# Side-chain requirements of an antibody Fv designed against a bS18 acetyltransferase

The target was [ribosomal protein bS18]-alanine N-acetyltransferase from Endomicrobiia, possibly represented by a single domain. Its site spanned helix, strand and loop surfaces, mixing aromatic and aliphatic side chains with charged ones.

Target sequence: MKLADFSRKYLNDIIEIEKLSFERPWTQDMFIASASNKKVNFKVALENGAVAGYCLYWIIAGETEILNIAVCPLRRRRSYAKAMLADVITKSQKENSKAVFLDVRSDNEAAKKLYFSAGFEQIGVRKKYYKNKDALLLRKNLQ

Starting Fv: VH: QVQLVQSGAEVKKPGASVKVSCKASGYRFGGSFIHWVRQAPGQGLEWMGYIFVVGELAKYNEKFRGKATMTSDTSASTAYMELSSLRSDDTAVYYCARSTRDMPSFDYWGQGTTVTVSS VL: DIVMTQSPSTLSASVGDRVTITCKASQDISDELAWYQQKPGKAPKLLISDADVLQSGVPSRFSGSGSGTEFTLTISSLQPDDFATYFCQQTDDDTYTFGQGTKLEIK

Co-folded model of the target and the binder:
């Protein structure tokens, strides 16, 4: 398993993972436009050259926001999400970010366990954000 | 806690331009969309377009293509809408509003900016 | 563009009445419909998302229903604070079309 920077050769696989992962997937144009923003870190997890997942994040005003993160359902292993999250934390520490933020569905028990074990804590909730499911707002302090 | 605060009222002559700002606070700006909505006096709501903040990617209602320009400045947590070649029928209240990928409804709105175009 | 048509345009009612406002879409939008309340001189306020999901802080006397092309907003027992203009909006595609509005007036 290897982390690489985004390149257009991965785009079709990323779009397929996005469609499988989210009810309201980002469009191709949203991925391309985000990749063109120099403030955005766009990493791709590869297994034997195949796309296993991706993560977009940025560091603005001393805070890190995870903008999009997904693992291919057919290649699902916690190690892919862990590797991408470790990259976010390492880059954030290098750039003196105060905290890392993300949203997660309240019914996603696997992702919640991963984030809590990585030192994230719940700091809010948006009730019925995904129709009948809540969105948890999580933060990891880096200071 | 979430707030969208818009710039103040503007009075302009026909042919001028105006730039309205929408400053966001209380949430992380990058993962969101900022929409612009027009309401002419005594009229309903009309969607003008949005800016996808992280991508700086604008999408317009075709009616306003070439009339409105939507941008963002992520370091200032601010979205902008510029109207060009103003006419008297551009007189309206202009709102900004937020959505996200997973909540496409507009859950937070700015207070509105009145733009008056008169000779 | 998806056209959203509200009825009635104006509705007169008394405190305590049950009122319904309807919204029709020109094509199937599934449950991708929002309802907003707007009082004079104020920004709209989101009441309901996804046709029937009541937003936090909105009184339980408000409810939404429908799917496909026909949707309703219901206020079960009208209160003085409910006299306002109501808008529906489709969120199914990137044109985000609003209905023309329904003004709810005190009788």
């Amino acid at each position: 398993m290897k982390l690489a920077d985004f390149s257009r050769k991965y785009l079709n696989d990323i779009i397929e993972i996005e469609k499988l992962s989210f009810e309201r997937p980002w469009t191709q144009d949203m991925f391309i436009a985000s990749a063109s923003n120099k403030k955005v870190n766009f990493k791709v997890a590869l297994e034997n050259g195949a796309v296993a997942g991706y993560c977009l994040y940025w560091i603005i005003a001393g805070e890190t926001e995870i903008l999009n993160i997904a693992v291919c359902p057919l290649r699902r292993r916690r190690s892919y999400a862990k590797a991408m999250l470790a990259d976010v934390i390492t880059k954030s520490q290098k750039e003196n970010s105060k905290a890392v933020f993300l949203d997660v569905r309240s019914d996603n028990e696997a992702a919640k366990k991963l984030y809590f074990s990585a030192g994230f804590e719940q700091i809010g909730v948006r009730k019925k954000y995904y129709k009948n499911k809540d969105a948890l707002l999580l933060r990891k302090n880096l200071q | 806690q979430v707030q969208l605060v818009q710039s103040g009222a503007e009075v302009k002559k026909p042919g001028a331009s105006v730039k309205v700002s929408c400053k966001a606070s209380g949430y992380r700006f990058g993962g969101s969309f900022i929409h612009w909505v027009r309401q002419a006096p005594g009229q309903g709501l009309e969607w003008m377009g949005y800016i996808f903040v992280v991508g700086e990617l604008a999408k317009y209602n075709e009616k306003f293509r070439g009339k409105a320009t939507m941008t963002s400045d992520t370091s200032a947590s601010t979205a902008y809408m510029e109207l060009s070649s103003l006419r008297s029928d551009d007189t309206a209240v202009y709102y900004c509003a937020r959505s996200t990928r997973d909540m496409p409804s507009f859950d937070y709105w700015g207070q509105g900016t009145t733009v008056t175009v008169s000779s | 563009d998806i056209v959203m048509t509200q009825s009635p345009s104006t509705l007169s009612a008394s405190v305590g009445d049950r009122v319904t406002i309807t919204c029709k879409a020109s094509q199937d939008i599934s449950d991708e419909l929002a309802w907003y309340q707007q009082k004079p001189g104020k920004a709209p306020k989101l009441l309901i998302s996804d046709a029937d999901v009541l937003q936090s802080g909105v009184p339980s006397r408000f409810s939404g229903s429908g799917s496909g092309t026909e949707f309703t907003l219901t206020i079960s027992s009208l209160q003085p604070d409910d006299f306002a203009t109501y808008f529906c909006q489709q969120t199914d595609d990137d044109t985000y079309t609003f209905g023309q509005g329904t003004k709810l007036e005190i009788k």

Binder residues carry the prefix HC (heavy chain) or LC (light chain), and unprefixed residues belong to the target. Numbering is sequential along each chain. Each variant was made from, and compared with, the best design so far, called the reference. All structures and binding effects were predicted by computation, and none was measured.

## HC Gly55→Ile and LC Val53→Asp

Together, these replacements were predicted to impair binding severely. HC Gly55 had grazed Ala33 and Ser34, and LC Val53 had rested against Lys128. The variant could not be placed reliably on the target, so its contacts offered no explanation.

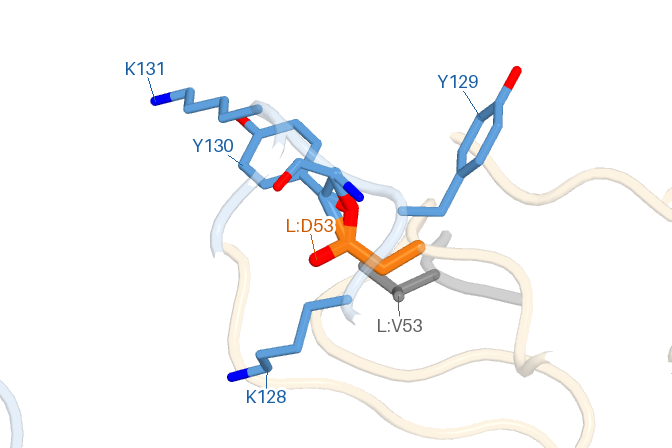
LC Val53→Asp beside Lys128, Tyr129, Tyr130 and Lys131, with the old side chain gray, the new one orange and target residues blue. Throughout, dashed lines are the polar contacts of just the one model drawn; the discussion ignores those that don't recur across predictions.

## HC Gly55→Ser and HC Arg101→Tyr

Predicted affinity was much lower with this pair. HC Ser55 pressed against Ala33 and Ser34. HC Tyr101 hydrogen-bonded to the backbone of Pro25 and Trp26, but lacked the arginine's salt bridge to Glu18 and its contact with Phe22. Either those losses or crowding at the helix could have been responsible.

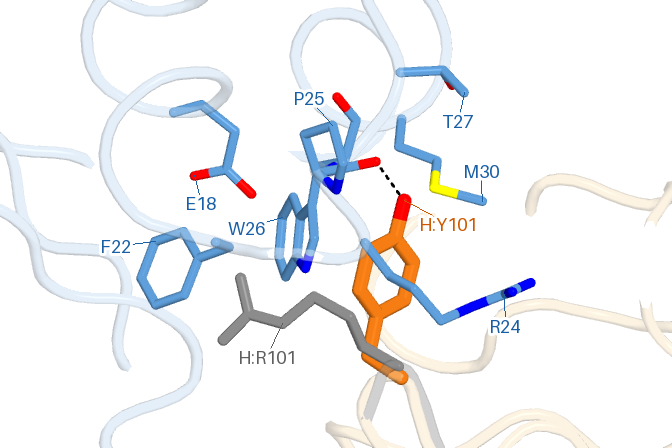
HC Arg101→Tyr with Glu18, Phe22, Arg24, Pro25 and Trp26.

## LC Val53→Ile and LC Tyr96→Arg

This variant ranked better and became the reference. Where valine had reached only Lys128, LC Ile53 also met Lys131 and Asn132. Its extra carbon plausibly covered more of the nonpolar lysine stems. LC position 96 made no stable contact before or after, although an indirect contribution remained possible.

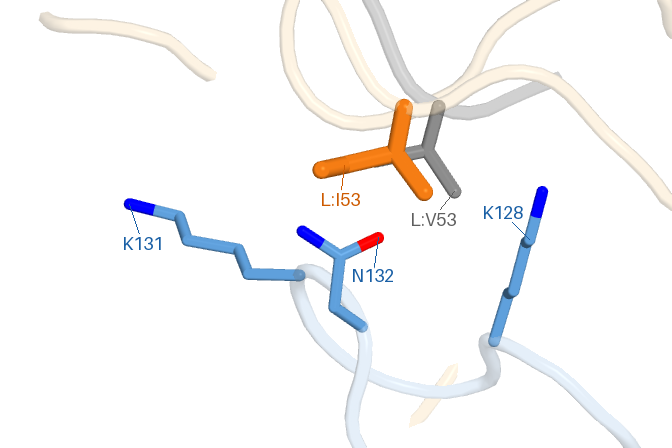
LC Val53→Ile with Lys128, Lys131 and Asn132.

## HC Arg101→Gly and LC Asp50→Ala

The two truncations came out far behind in the prediction. HC Gly101 only brushed Arg24, giving up the arginine's bonds to Glu18 and Asn68 and its packing against Phe22 and Trp26. LC Ala50 touched Tyr130 but could not replace the salt bridge to Arg24. HC Asp102 also lost its backbone hydrogen bond to Arg24, suggesting a general loosening around that loop.

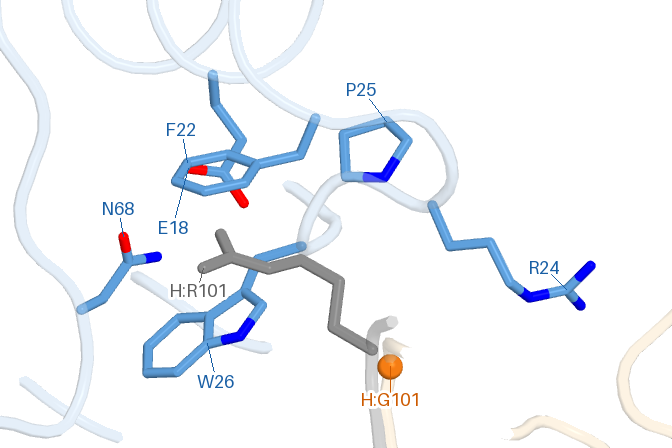
HC Arg101→Gly with Glu18, Phe22, Arg24, Trp26 and Asn68.

## HC Tyr50→Val and HC Leu57→Tyr

The predicted effect of these replacements was strongly negative. HC Leu57 had lain across Asp29, Met30 and Ala33, whereas tyrosine engaged only Asp29. HC Val50 also lost a marginal contact with Met30. The new hydrogen bond from HC Tyr57 to Asp29 apparently did not repay the lost nonpolar coverage of the helix.

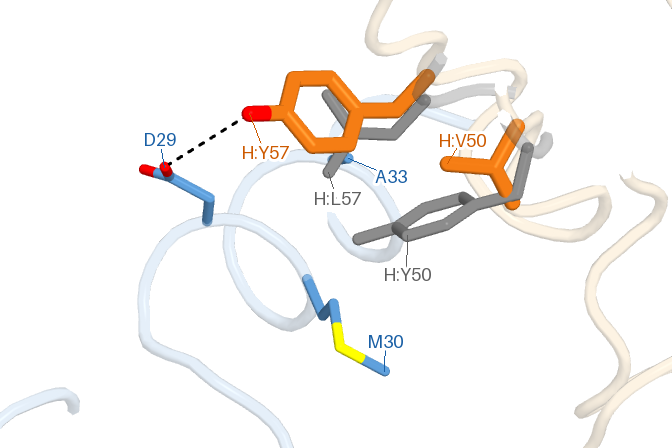
HC Leu57→Tyr and HC Tyr50→Val with Asp29, Met30 and Ala33.

## HC Gly55→Tyr and LC Ile53→Phe

With these two aromatic rings, the design ranked far worse. No dependable binding geometry emerged. Excess bulk, either beside Ala33 and Ser34 or where LC Ile53 had fitted against the lysine-rich loop, was a possible cause that the contacts could not confirm.

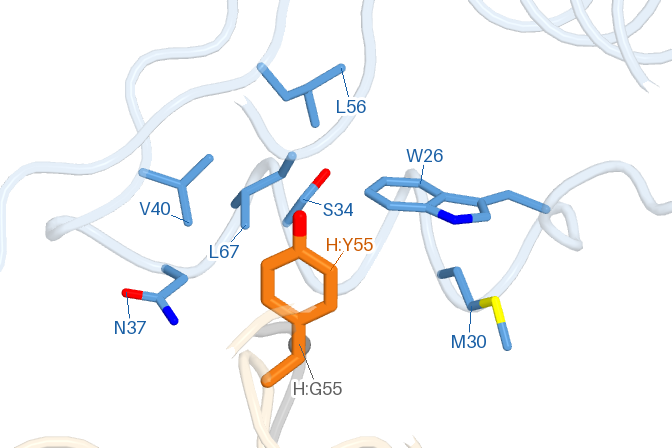
HC Gly55→Tyr with Trp26, Met30, Ser34 and Asn37.

## HC Gly30→Leu, HC Glu56→His, HC Met103→Leu and LC Gln55→Trp

This combination was predicted to impair binding. HC Leu30 reached Trp58 but lost the glycine's backbone hydrogen bond to Glu65. HC Leu103 stayed on Tyr129, while HC His56 and LC Trp55 made only faint contacts. The missing hydrogen bond was the clearest loss, though its effect was not isolated.

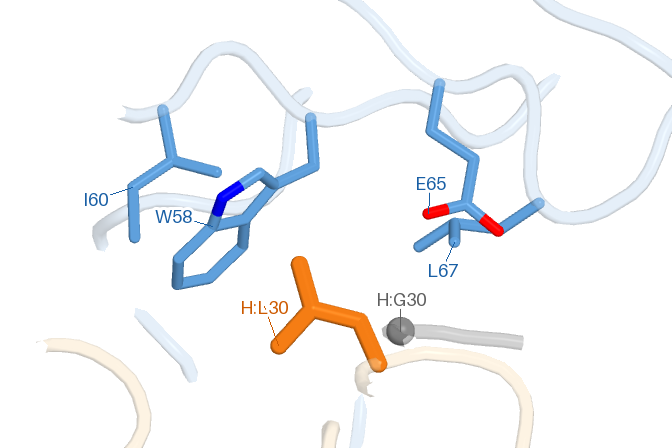
HC Gly30→Leu with Trp58, Ile60, Glu65 and Leu67.

## HC Arg28→Gln, HC Gly30→Tyr, HC Asp102→Phe and LC Asp50→Tyr

Predicted affinity was lower for this variant. It lost the salt bridges from HC Arg28 to Asp103 and from LC Asp50 to Arg24, as well as the backbone hydrogen bonds from HC Gly30 to Glu65 and from HC Asp102 to Arg24. HC Tyr30 now met Asp103 and HC Phe102 reached Phe22, but aromatic packing seemed a poor substitute for matched polar partners.

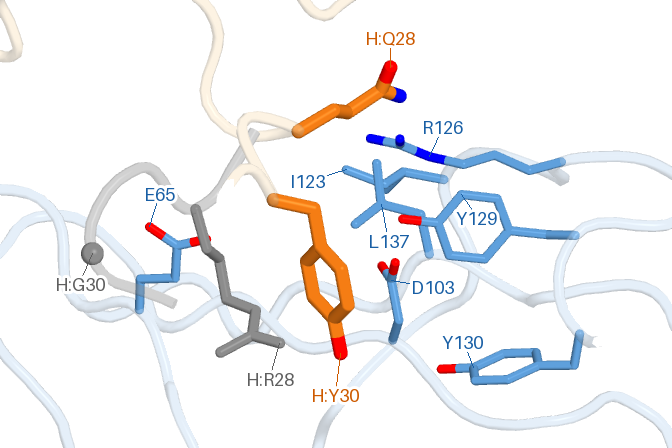
HC Arg28→Gln and HC Gly30→Tyr near Glu65 and Asp103, with the old binder laid onto the new pose.

## HC Gly31→Ile and HC Val54→Ala

This pair came out ahead in the prediction, and both replacements were carried forward. HC Ile31 settled against Leu67, which glycine had hardly reached. HC Ala54 gave up Trp58 and Leu67 but kept its backbone hydrogen bond to Asn37. Nearby, HC Val53 took up Trp58 and HC Glu56 formed a salt bridge with Lys39. Shifting bulk between the two binder loops may have suited this hydrophobic strand surface.

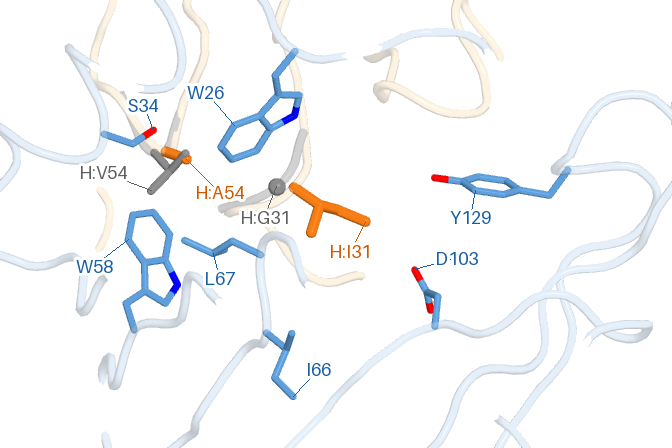
HC Val54→Ala and HC Gly31→Ile with Ser34, Trp58 and Leu67.

## HC Val53→Ile and LC Asp52→Thr

The variant ranked about level with the reference and was not adopted. HC Ile53 lay against Trp58 as valine had, and LC position 52 remained without a stable partner, consistent with the unchanged ranking.

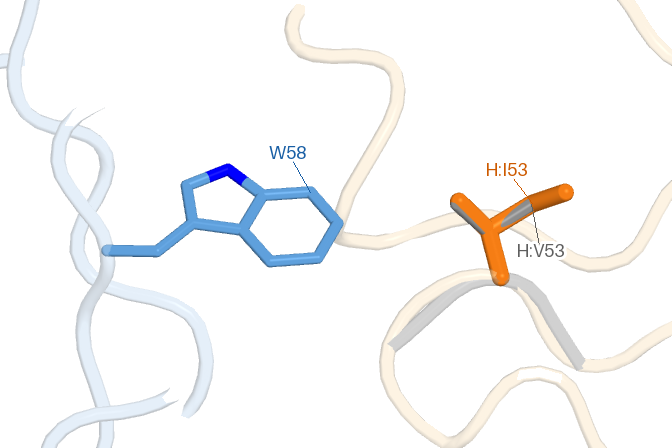
HC Val53→Ile beside Trp58.

## HC Ala54→Asn and HC Arg101→Trp

These replacements had a large negative predicted effect. HC Asn54 added a hydrogen bond to Ser34 and met Trp58 and Leu67, but HC Val53 left Trp58 and HC Glu56 lost its bridge to Lys39. HC Trp101 spread from Arg24 to Thr27 and onto Met30, abandoning Glu18 and Asn68. The larger side chains may have gained their contacts by disturbing others.

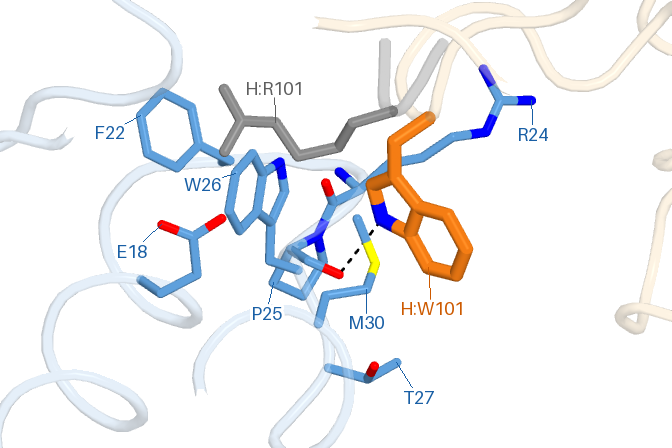
HC Arg101→Trp with Glu18, Arg24, Pro25, Trp26, Thr27 and Met30.

## HC Arg28→Met and HC Gly55→Tyr

Predicted affinity was far lower after this change. HC Met28 retained packing against Glu65, Phe101 and Leu102, but lost the salt bridge to Asp103 and the hydrogen bond to the Ile66 backbone. HC Tyr55 lay over Trp26, Met30, Ala33 and Ser34, while HC Leu57 came off Ala33. Lost charge pairing and crowding at the helix were both plausible causes.

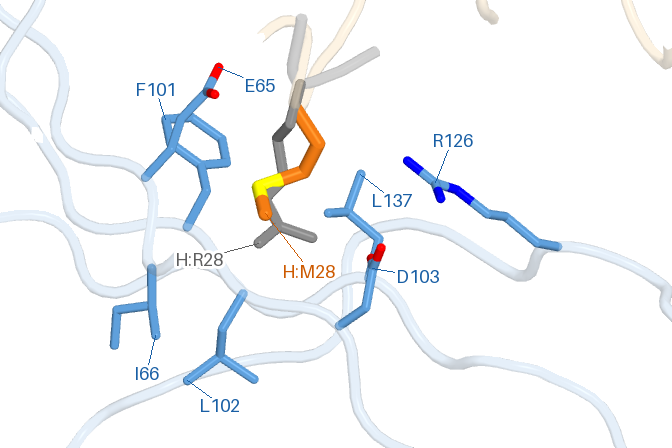
HC Arg28→Met with Glu65, Ile66, Phe101, Leu102 and Asp103.

## HC Gly30→Ala, HC Glu56→Asp, HC Leu57→Ser and HC Pro104→Glu

This set ranked much worse. HC Ala30 exchanged the backbone hydrogen bond to Glu65 for packing against Trp58 and Glu65. The shorter HC Asp56 no longer bridged to Lys39, and HC Ser57 kept only a trace of contact with Ala33. HC Glu104 remained on Arg24 without forming a salt bridge. With HC Ile31 also leaving Leu67, no single replacement could be blamed.

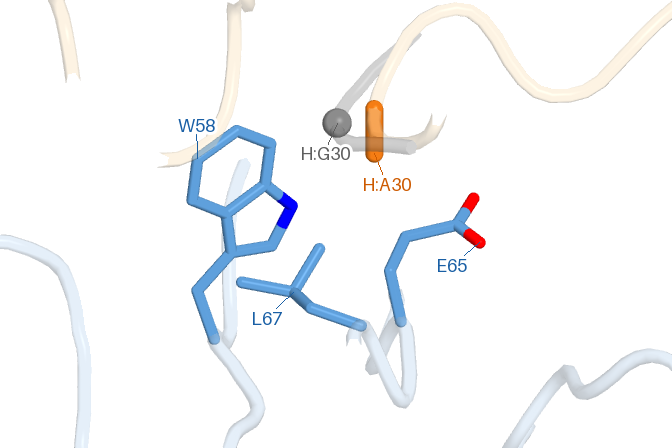
HC Gly30→Ala with Trp58, Glu65 and Leu67.

## HC Tyr108→Phe and LC Leu54→Ile

The predicted effect of these conservative replacements was neutral, and the reference stood. Lacking the hydroxyl, HC Phe108 rested against Arg126 instead of hydrogen-bonding to it, and LC Ile54 lost a backbone hydrogen bond to Lys128. These bonds either mattered little or were offset, perhaps by one gained between HC Thr74 and Lys39.

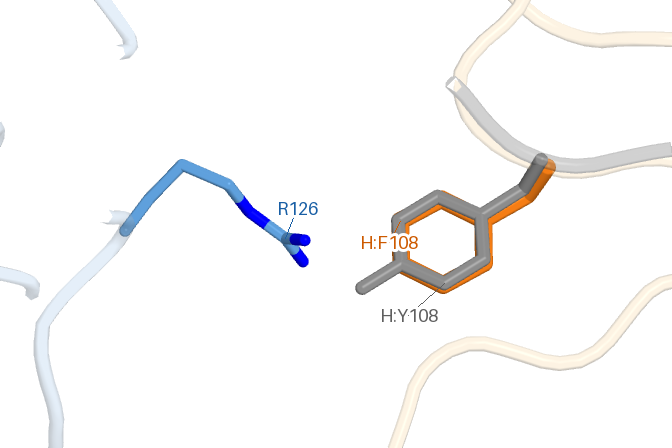
HC Tyr108→Phe beside Arg126.

## HC Arg101→Val and LC Asp31→Glu

Predicted affinity was essentially unchanged, so neither replacement was kept. HC Val101 lost the bonds to Glu18 and Asn68 but nestled against Arg24, Trp26 and Met30, while LC Glu31 lost the salt bridge to Lys131. This suggested that nonpolar fit mattered more than positive charge at HC position 101, with glycine perhaps too small and aromatic rings too broad.

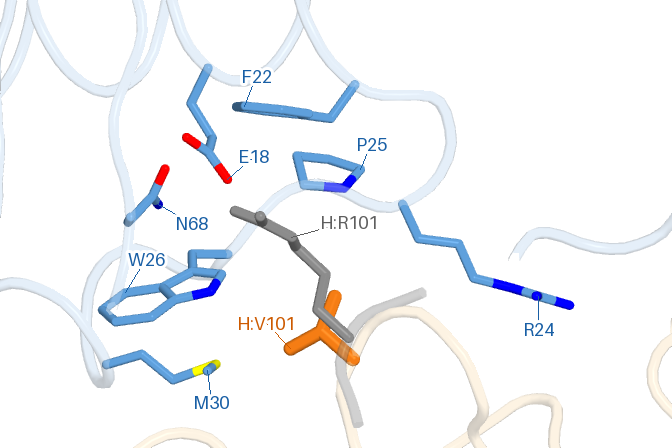
HC Arg101→Val with Glu18, Arg24, Trp26, Met30 and Asn68.

## HC Val53→Ile, HC Ala58→Thr, LC Gln55→Arg and LC Thr91→Tyr

This combination was predicted to improve binding and became the reference. Unlike glutamine, LC Arg55 reached the target, lying along Lys128 and hydrogen-bonding to the backbone of Lys127 and Lys128. Backbone carbonyls can accept bonds from arginine even in a positively charged loop. HC Ile53 stayed on Trp58, LC Tyr91 skimmed Arg24, and HC Thr58 had no stable partner.

Elsewhere, HC Phe29 gained a backbone hydrogen bond to Glu65, while the salt bridges to Glu18 and Lys39 disappeared. LC Arg55 was the likeliest contributor, but it was not tested alone.

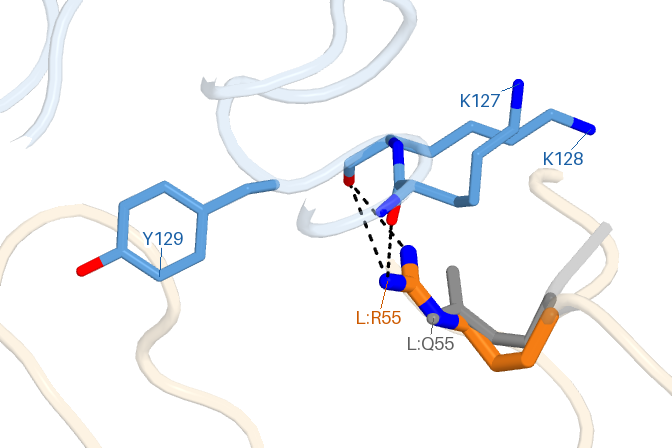
LC Gln55→Arg with Lys127, Lys128 and Tyr129.

## HC Gly55→Ala and LC Tyr91→Leu

The pair came out behind in the prediction. HC Ala55 made fuller contact with Ala33 and Ser34, LC Leu91 lost the faint contact with Arg24, and LC Ser56 came away from Lys127. Even a methyl group may have crowded the helix, although the LC replacement could also have contributed.

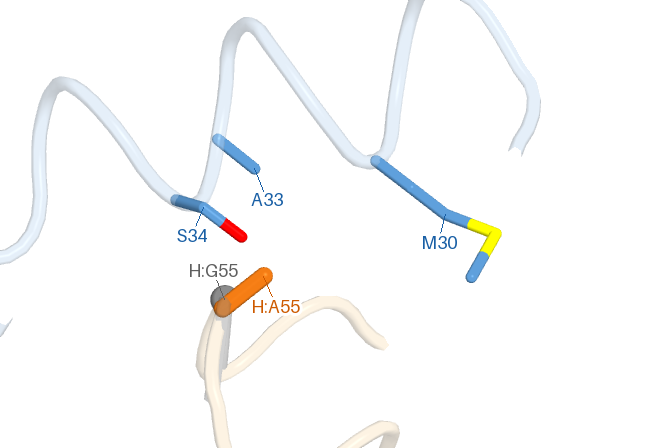
HC Gly55→Ala with Met30, Ala33 and Ser34.

## The accumulated replacements

The best design carried HC Gly31→Ile, HC Val53→Ile, HC Val54→Ala, HC Ala58→Thr, LC Val53→Ile, LC Gln55→Arg, LC Thr91→Tyr and LC Tyr96→Arg. It ranked far better than the start, and its interface was predicted with confidence.

Final Fv: VH: QVQLVQSGAEVKKPGASVKVSCKASGYRFGISFIHWVRQAPGQGLEWMGYIFIAGELTKYNEKFRGKATMTSDTSASTAYMELSSLRSDDTAVYYCARSTRDMPSFDYWGQGTTVTVSS VL: DIVMTQSPSTLSASVGDRVTITCKASQDISDELAWYQQKPGKAPKLLISDADILRSGVPSRFSGSGSGTEFTLTISSLQPDDFATYFCQQYDDDTRTFGQGTKLEIK

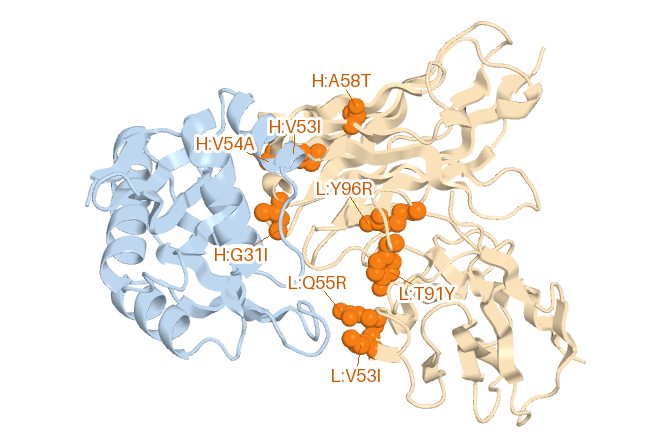
The final complex, with the target pale blue, the binder pale orange and side chains that differ from the start as orange spheres.

## What the predictions favored

Along the strands, the predictions favored aliphatic side chains, with HC Ile31 on Leu67 and HC Ile53 on Trp58 beside a small HC Ala54. HC Arg28 paired with Asp103, and the backbone of HC Phe29 and HC Gly30 bonded to Glu65. The helix was covered by the nonpolar HC Phe33, HC Phe52 and HC Leu57.

At the loops, the preferred design met Arg24 with the acidic LC Glu32 and LC Asp50, and Tyr129 with HC Thr100, HC Asp102 and HC Met103. HC position 101 accommodated arginine or valine against Trp26. Around Lys128, the predictions favored compact packing by LC Ile53 and a long hydrogen-bond donor in LC Arg55.

They disfavored every variant that added a side chain at HC Gly30 or HC Gly55, replaced HC Arg28, HC Leu57 or LC Asp50, or put glycine or an aromatic ring at HC position 101. Because replacements always came in groups, these preferences remained inferences. The most often repeated was to leave glycine at HC position 55, where added contact with the helix never accompanied better predicted binding.